Side-chain changes in an antibody Fv against a bacterial short-chain dehydrogenase

The starting design is an antibody Fv that sits across helices and loops of its target, a bacterial short-chain dehydrogenase. All structures and binding effects described here are computed, not measured. Numbering runs sequentially along each chain.

Target: MALLPHLKQGSKVANITSRMGSIADNGSGGYYGYRMSKAALNIASVSLAKDLLPKGVAVGIIHPGFVQTDMVGGAGDISADTAASRIKTRIDELTLETSGTFWHSNGEVLPW

Starting design: VH: QVQLQQSRAELARPGASVKMSCKASGYTSTLPFMQWVKQRPGQALEWIGYIDDKSGTTKNNQKFKDKATLTADKSSSTAYMQLSSLTSDDSAVYYCARGFRLPHYWGQGTTLTVSS VL: DIVLTQSPAILSVTPGDSVSLSCRASQSIYIYLHWYQQRSHESPRLLITYAYFRASGIPSRFSGNGSGTDFTLNINSVETEDFGMYFCQQSNNHPLTFGGGTKLEIK

This is the structural model for those sequences.
């Protein structure tokens, strides 16, 4: 991992993943490749959090939310600007104690 | 930063129940759990459990499963612990502590004395 | 439950001495070991997280090391405000558990 020597105490890593990678939250099935890729990213991020902890580096694992377009009824939830702002908040608040936690960008802790 | 104010000392009789409180103020968004810890004189601290005051979800030390009930009032930023079926072994100082994976910021403690 | 064994039970020292406090875990806890100070009649105060990292506001005379099962808290040049109880605590597994404590007292 060529980037590890450049991380130092106080550094933060944020991995943008998806709620669809959650095993516990999978009520609908389907999306095998996408769900598998995000579950893999989730577990890799947890390993990274544990490996970077002795260096004083925190790792955030963040589901951005479902970004609304004008013509899609999905979620009706958040704009791109809102998603970006929420992600920034999660990163700003990231600490060693919260490292390796799976967050919704809105601040909720998500199940694995 | 985080300030935790616990309720006043309690005196109770064996067999009774007590409910103590812990009010949080300041920055709690990154420290979502209110944890509870028991300290008897001359003994190790014992972790009772925590409550996530947003969701109401609790995690209890199995040792305290039937002794301590954790609740929270989201609107007042106050967590509660009820201790039931009191015995002299319940005489201790009880701390609330704000944190996530460990007790980070501690309240001043509530002393419980159980005597006949 | 993970048992944490602290030694010595009591350390009697003179201000200016340097001391080491030991905490041993009954199984590997990686670096998930934390240290607390409790002065007489006060609440516990977080000193060190994850074996190594001083909490905010903790003087540099406090340092920690170790991994796995054996951990040490070092206090370089003890000051009068340092006397009191010291507890280790693990966060590797629930339930969270604490050591029995080391009392640091004035000789």

Heavy Ser29 and Thr30 meet target Glu93, while the backbone of heavy Phe100, Arg101 and Leu102 hydrogen-bonds to target Glu97. The light chain lays mostly aromatic side chains over target Lys50, Leu53, Pro54 and Leu96. Each variant is compared with the template, the best design so far. Binder residues are labelled heavy or light.

The first variant changes heavy Phe100→Pro/Arg101→Met/Leu102→Met, the CDR-H3 stretch that holds target Glu97 and reaches Thr101. It is predicted to bind far more weakly, and no reliable pose emerges. Proline has no backbone NH to donate and methionine lacks arginine's polar tip, so the loop plausibly loses its hold.

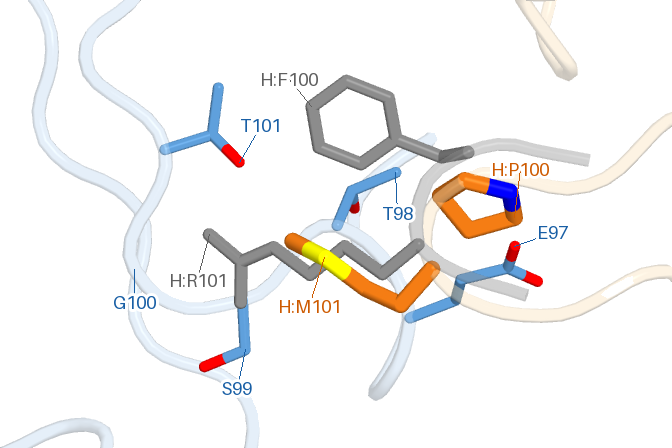
Heavy Phe100→Pro/Arg101→Met, laid onto the template's pose near target Glu97 and Thr101, with old side chains gray, new ones orange and target residues blue. Dashes in these pictures mark polar contacts in a single prediction; the text goes by what most predictions agree on, which may be fewer bonds.

The next combines heavy Leu31→Ile/Pro32→Lys with light Ile31→Leu. Heavy Leu31 grazes target Glu97, heavy Pro32 has no steady contact, and light Ile31 rests on target Leu53 and Pro54. The variant is predicted to bind better and becomes the template. Light Leu31 keeps the same partners. Heavy Lys32 hydrogen-bonds to the target's Gly107 backbone and, along with heavy Phe100, reaches Trp103. Covering this large nonpolar ring may explain the gain.

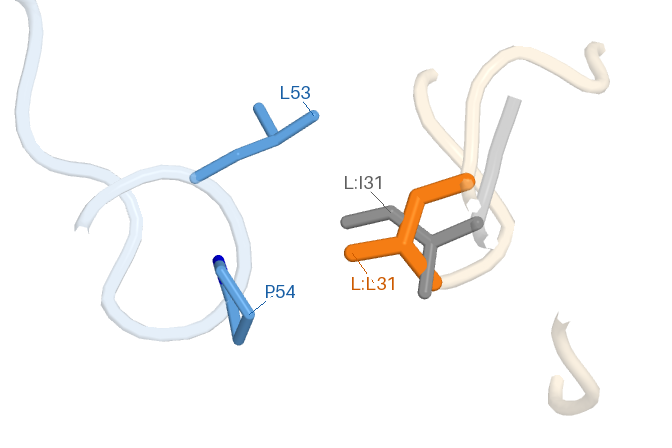
Light Ile31→Leu beside target Leu53 and Pro54.

Heavy Thr57→Lys and light Tyr52→Phe alter CDR-H2 and CDR-L2 residues that make no steady target contact. The result is a predicted gain, and both changes are carried forward. Neither new side chain engages the target, but heavy Thr30 now hydrogen-bonds to target Arg90 and Glu93. Any benefit appears indirect.

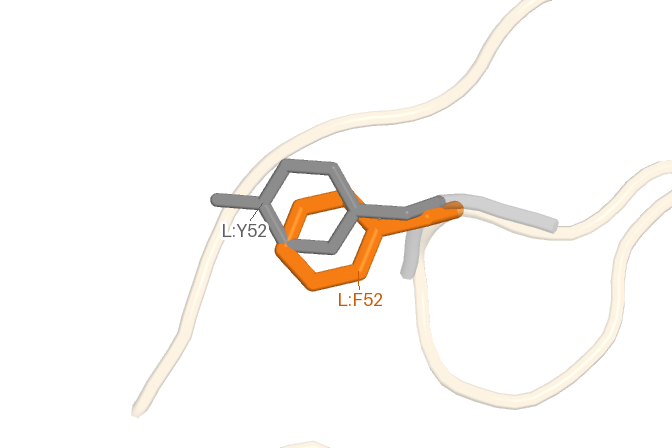
Light Tyr52→Phe, with no target residue close enough to be drawn.

Heavy Phe100→Leu/Arg101→Ser is paired with light Tyr30→Trp. Heavy Phe100 spans target Glu97, Thr98, Thr101, Trp103 and Val109, heavy Arg101 bonds to Glu97 and Thr101, and light Tyr30 bonds to the Lys50 backbone. A large predicted loss follows. The backbone bonds to target Glu97 survive, but the smaller heavy-chain residues no longer reach Thr101, Trp103 or Val109. Light Trp30 packs without its predecessor's hydrogen bond, and heavy Thr30 loses its bonds too. Backbone anchoring alone seems insufficient.

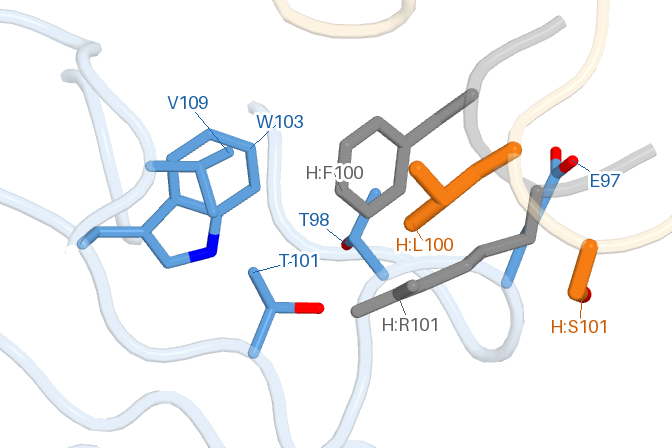
Heavy Phe100→Leu/Arg101→Ser near target Glu97, Thr101, Trp103 and Val109.

Heavy Ser29→Gly and light Tyr30→Ile replace residues that hydrogen-bond to target Glu93 and the Lys50 backbone, respectively. This variant is predicted to bind worse. Glycine only brushes target Glu93, and isoleucine makes no steady contact. Losing the serine hydroxyl, the tyrosine ring or both probably accounts for it.

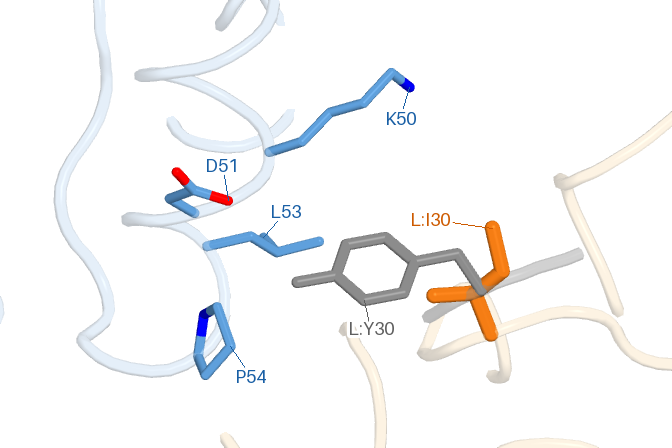
Light Tyr30→Ile near target Lys50, Leu53 and Pro54.

Light Tyr30→Phe/Tyr50→Val/Phe53→Tyr changes the rings that lie on target Lys50 and Leu53, on Leu53, Leu96 and Glu97, and on Gln9, Gly56 and Leu96, in that order. The combination is predicted to be neutral, so the template stays. Light Phe30 and Val50 retain most of the packing, and the hydroxyl of light Tyr53 can reach the target backbone at Leu53, Pro54 and Gly56. These new bonds may offset those lost from light position 30 and between CDR-H3 and target Glu97.

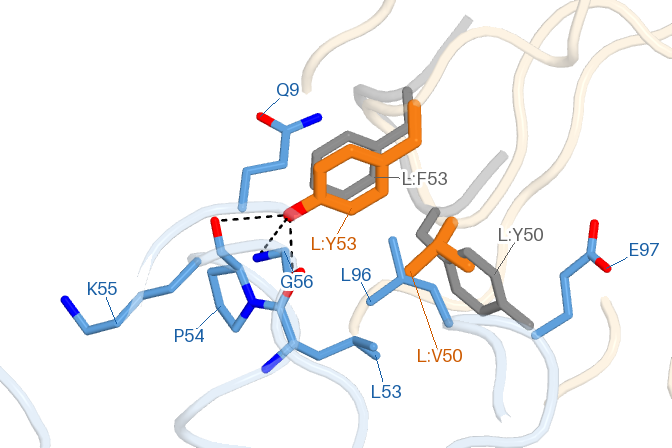
Light Tyr50→Val/Phe53→Tyr near target Leu53, Pro54, Gly56 and Leu96.

Another variant joins heavy Thr30→Ser/Phe100→Leu with light Tyr32→Leu. These positions hold target Arg90 and Glu93, the surface around Trp103, and Lys50 and Leu53, respectively. It is predicted to bind much worse and has no dependable pose. Each change trims a contacting side chain, and leucine cannot reproduce the tyrosine's hydrogen bond to target Lys50, so the costs may accumulate.

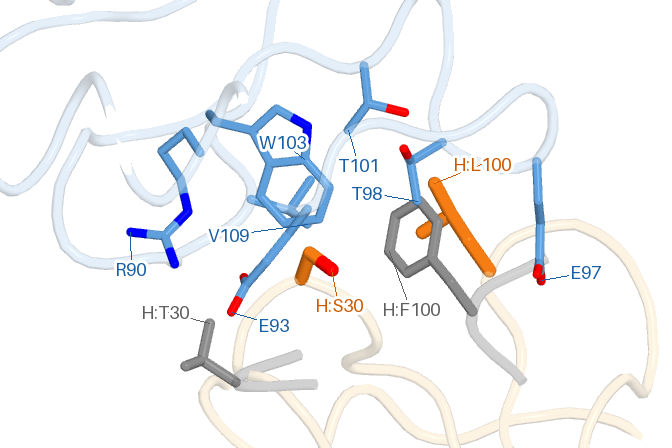
Heavy Thr30→Ser/Phe100→Leu near target Arg90, Glu93, Glu97 and Trp103.

Heavy Ile31→His/Phe100→Tyr makes both positions more polar where, in the template, they pack against target Trp103. The pair is predicted to be deleterious. Heavy Tyr100 gains a hydrogen bond to target Thr101, but neither new residue packs on Trp103, and heavy Thr30 loses its hydrogen bonds. The added bond apparently does not repay these losses.

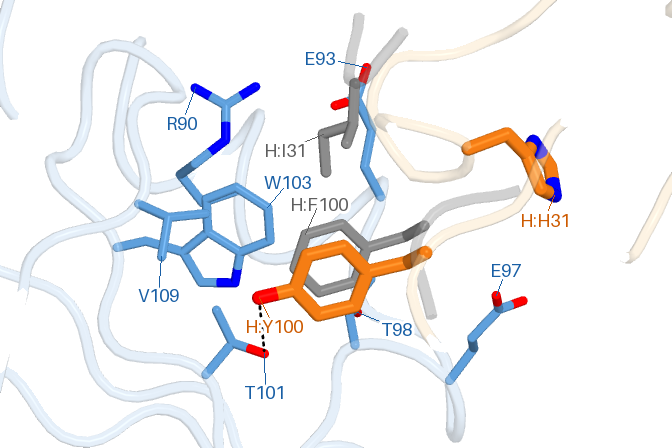
Heavy Ile31→His/Phe100→Tyr near target Glu93, Thr101 and Trp103.

Heavy Thr30→Asn/Leu102→Gly and light Phe53→Ile alter residues touching target Arg90 and Glu93, Glu97, and the Leu96 patch, respectively. The variant is predicted to bind far more weakly. Asparagine packs on target Glu93 without hydrogen bonding, while glycine and isoleucine scarcely reach their partners. Glycine may also loosen CDR-H3, and new contacts elsewhere evidently fail to compensate.

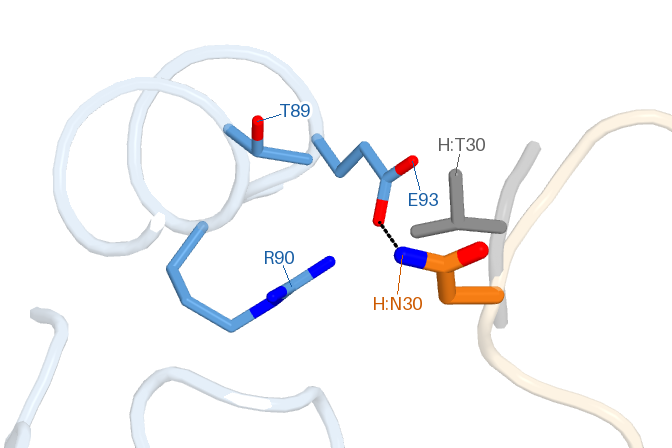
Heavy Thr30→Asn beside target Thr89, Arg90 and Glu93.

Heavy Thr30→Arg comes with light Tyr32→His/Phe53→Ser. The threonine bridges target Arg90 and Glu93, the tyrosine bonds to Lys50, and the phenylalanine covers Gly56 and Leu96. The outcome is a large predicted loss, with no trustworthy pose. Arginine might pair with target Glu93, but it brings bulk and like charge next to Arg90. The smaller light-chain residues probably give up packing as well.

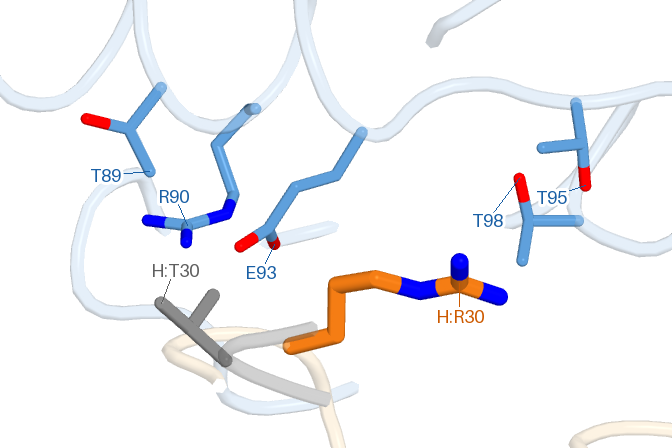
Heavy Thr30→Arg near target Arg90, Glu93 and Thr98.

In heavy Asp52→Asn/Leu102→Val, the aspartate has no steady target contact, and the leucine packs on and backbone-bonds to target Glu97. This variant is predicted to bind more tightly and becomes the template. Valine keeps both interactions, and asparagine stays out of contact. Packing appears between heavy Thr30 and target Thr89, heavy Ile31 and target Arg90, and light Phe52 and target Pro54, although CDR-H3 sheds some of its own. Branched valine may steady the loop, or removing a negative charge may suit this glutamate-rich surface; the two effects cannot be separated.

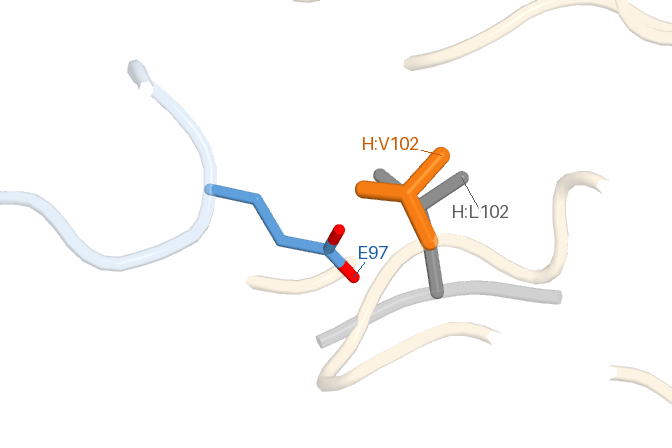
Heavy Leu102→Val beside target Glu97.

Heavy Phe100→Tyr and light Phe53→Thr change the ring beside target Trp103 and Val109 and the ring over Gln9, Gly56 and Leu96. Together they are predicted to be strongly deleterious. Tyrosine preserves the phenylalanine's contacts here, whereas threonine makes no steady contact. The missing light-chain ring is therefore the likelier cause.

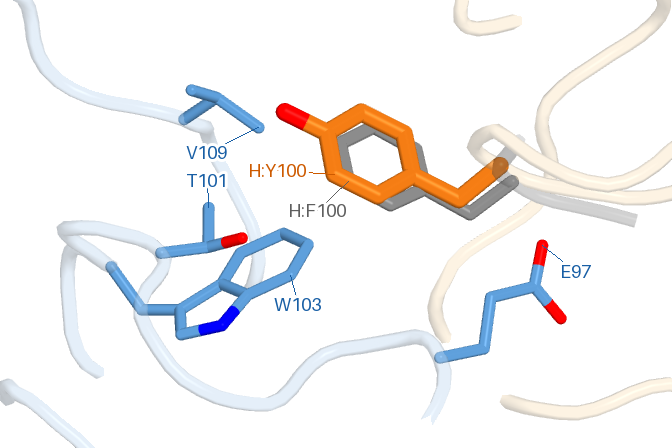
Heavy Phe100→Tyr near target Glu97, Thr101, Trp103 and Val109.

Heavy Ser29→Tyr enlarges a residue bonded to target Glu93, and light Phe52→Tyr restores a hydroxyl to a ring now resting on target Pro54. The variant is predicted to bind far worse. Neither tyrosine holds a steady contact, and heavy Thr30 and Ile31 both lose target Arg90. A bulky ring at heavy position 29 may displace CDR-H1.

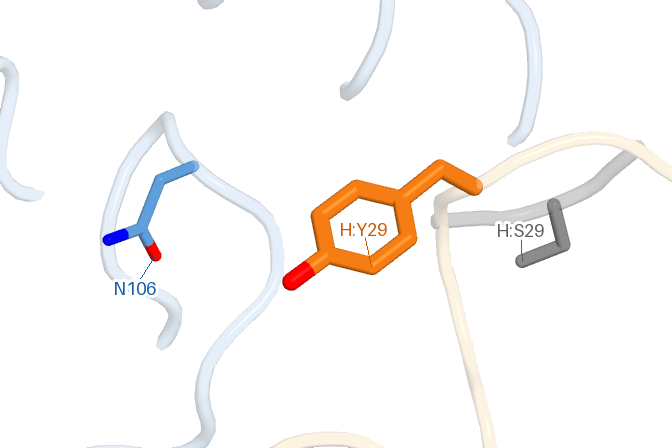
Heavy Ser29→Tyr near target Asn106, with the template laid onto the variant's pose.

Heavy Asp53→Leu/Arg101→Asp changes a CDR-H2 residue without steady contact and an arginine whose backbone bonds to target Glu97. A large predicted loss results, and the pose is uncertain. Aspartate would place a negative charge beside that glutamate, making repulsion a plausible cause, though the leucine may contribute.

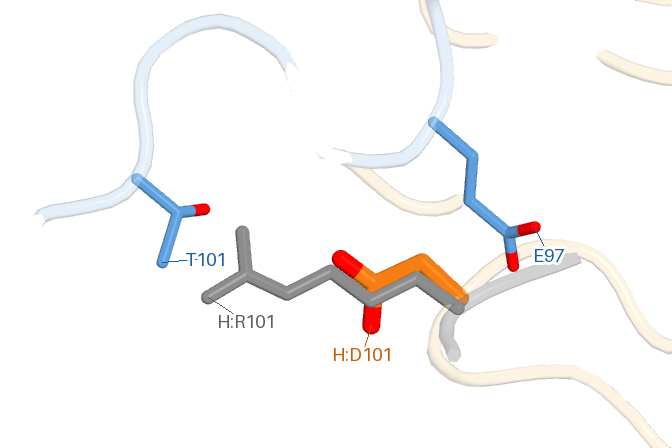
Heavy Arg101→Asp, laid onto the template's pose near target Glu97 and Thr101.

Heavy Ile31→Ser/Phe100→Tyr replaces the isoleucine lying on target Arg90 and Trp103 and the phenylalanine that also meets Trp103. The pair is predicted to bind much more weakly. Serine has no steady contact, tyrosine leaves target Trp103 and Val109, and heavy Thr30 loses Thr89 and Arg90. Since tyrosine kept its contacts when heavy Ile31 was present, the isoleucine may help seat both loops.

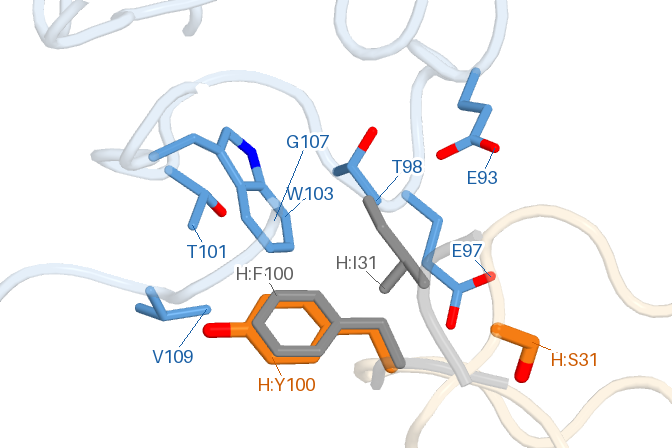
Heavy Ile31→Ser/Phe100→Tyr near target Glu97, Thr101, Trp103 and Val109.

Heavy Ser55→Leu alters a residue that skims target Glu108, and light Tyr32→Gln one that bonds to Lys50 and packs on Leu53. The combination is predicted to bind worse. Leucine does pack on target Glu108, but glutamine only grazes Leu53, and light Tyr30 loses its hold on Lys50 and Leu53. The two light-chain tyrosines seem to work together.

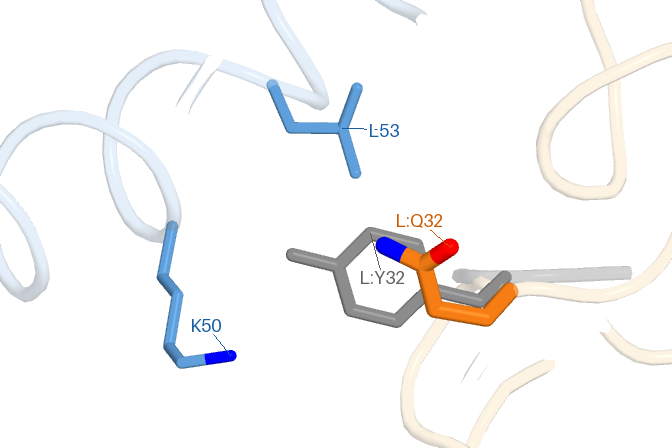
Light Tyr32→Gln near target Lys50 and Leu53.

Light Leu31→Phe/Phe53→Ser changes the leucine on target Leu53 and Pro54 and the ring over Gly56 and Leu96. The variant is predicted to be strongly deleterious, and no convincing pose is found. Serine probably leaves the nonpolar patch uncovered, while the new phenylalanine may crowd its site.

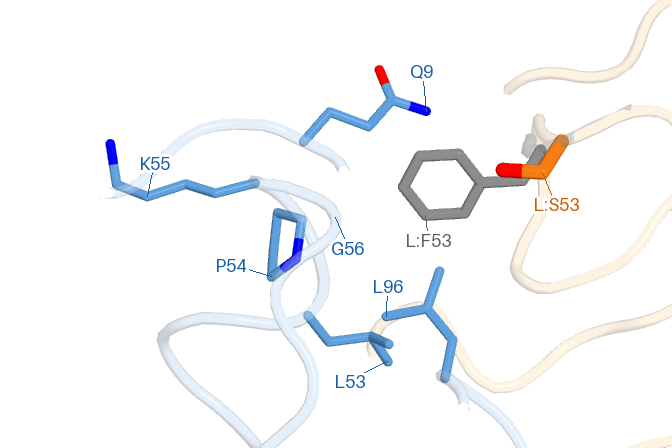
Light Phe53→Ser near target Gln9, Gly56 and Leu96.

The best design overall carries heavy Leu31→Ile/Pro32→Lys/Asp52→Asn/Thr57→Lys/Leu102→Val and light Ile31→Leu/Tyr52→Phe. It is predicted to bind far more tightly than the starting design, with moderate confidence in the modelled interface.

Final design: VH: QVQLQQSRAELARPGASVKMSCKASGYTSTIKFMQWVKQRPGQALEWIGYINDKSGKTKNNQKFKDKATLTADKSSSTAYMQLSSLTSDDSAVYYCARGFRVPHYWGQGTTLTVSS VL: DIVLTQSPAILSVTPGDSVSLSCRASQSIYLYLHWYQQRSHESPRLLITYAFFRASGIPSRFSGNGSGTDFTLNINSVETEDFGMYFCQQSNNHPLTFGGGTKLEIK

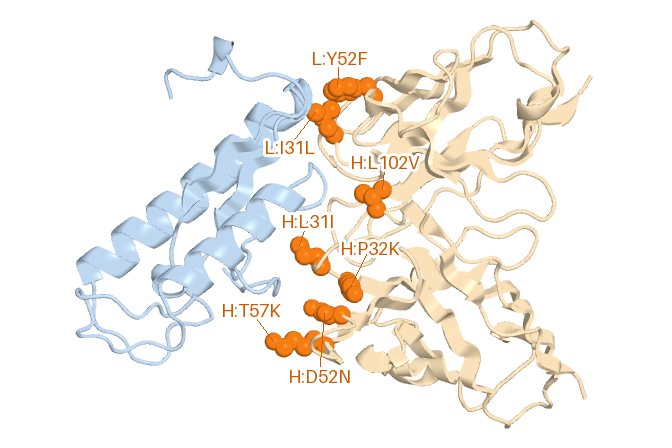
The final complex, with the target pale blue, the binder pale orange and side chains that differ from the start as orange spheres.

No change was tested alone, so the preferences at individual positions are inferences. On the heavy chain, the predictions favor small hydroxyl-bearing residues at target Glu93 and Arg90, namely Ser29 and Thr30, and nonpolar Ile31 and Phe100 against target Trp103. They favor a CDR-H3 backbone bonded to target Glu97, with arginine at heavy 101 and valine or leucine at heavy 102.

On the light chain, they favor rings at positions 30 and 32 over target Lys50 and Leu53, with tyrosine at 32, and an aliphatic residue at 31 against target Pro54. Light 53 appears to need phenylalanine or tyrosine over target Gly56 and Leu96, while light 50 may tolerate a smaller nonpolar residue. The predictions disfavor bulk at heavy 29 and 30, polar residues at heavy 31, proline, glycine or negative charge in the stretch facing target Glu97, and loss of the aromatic rings at heavy 100 and light 32 and 53.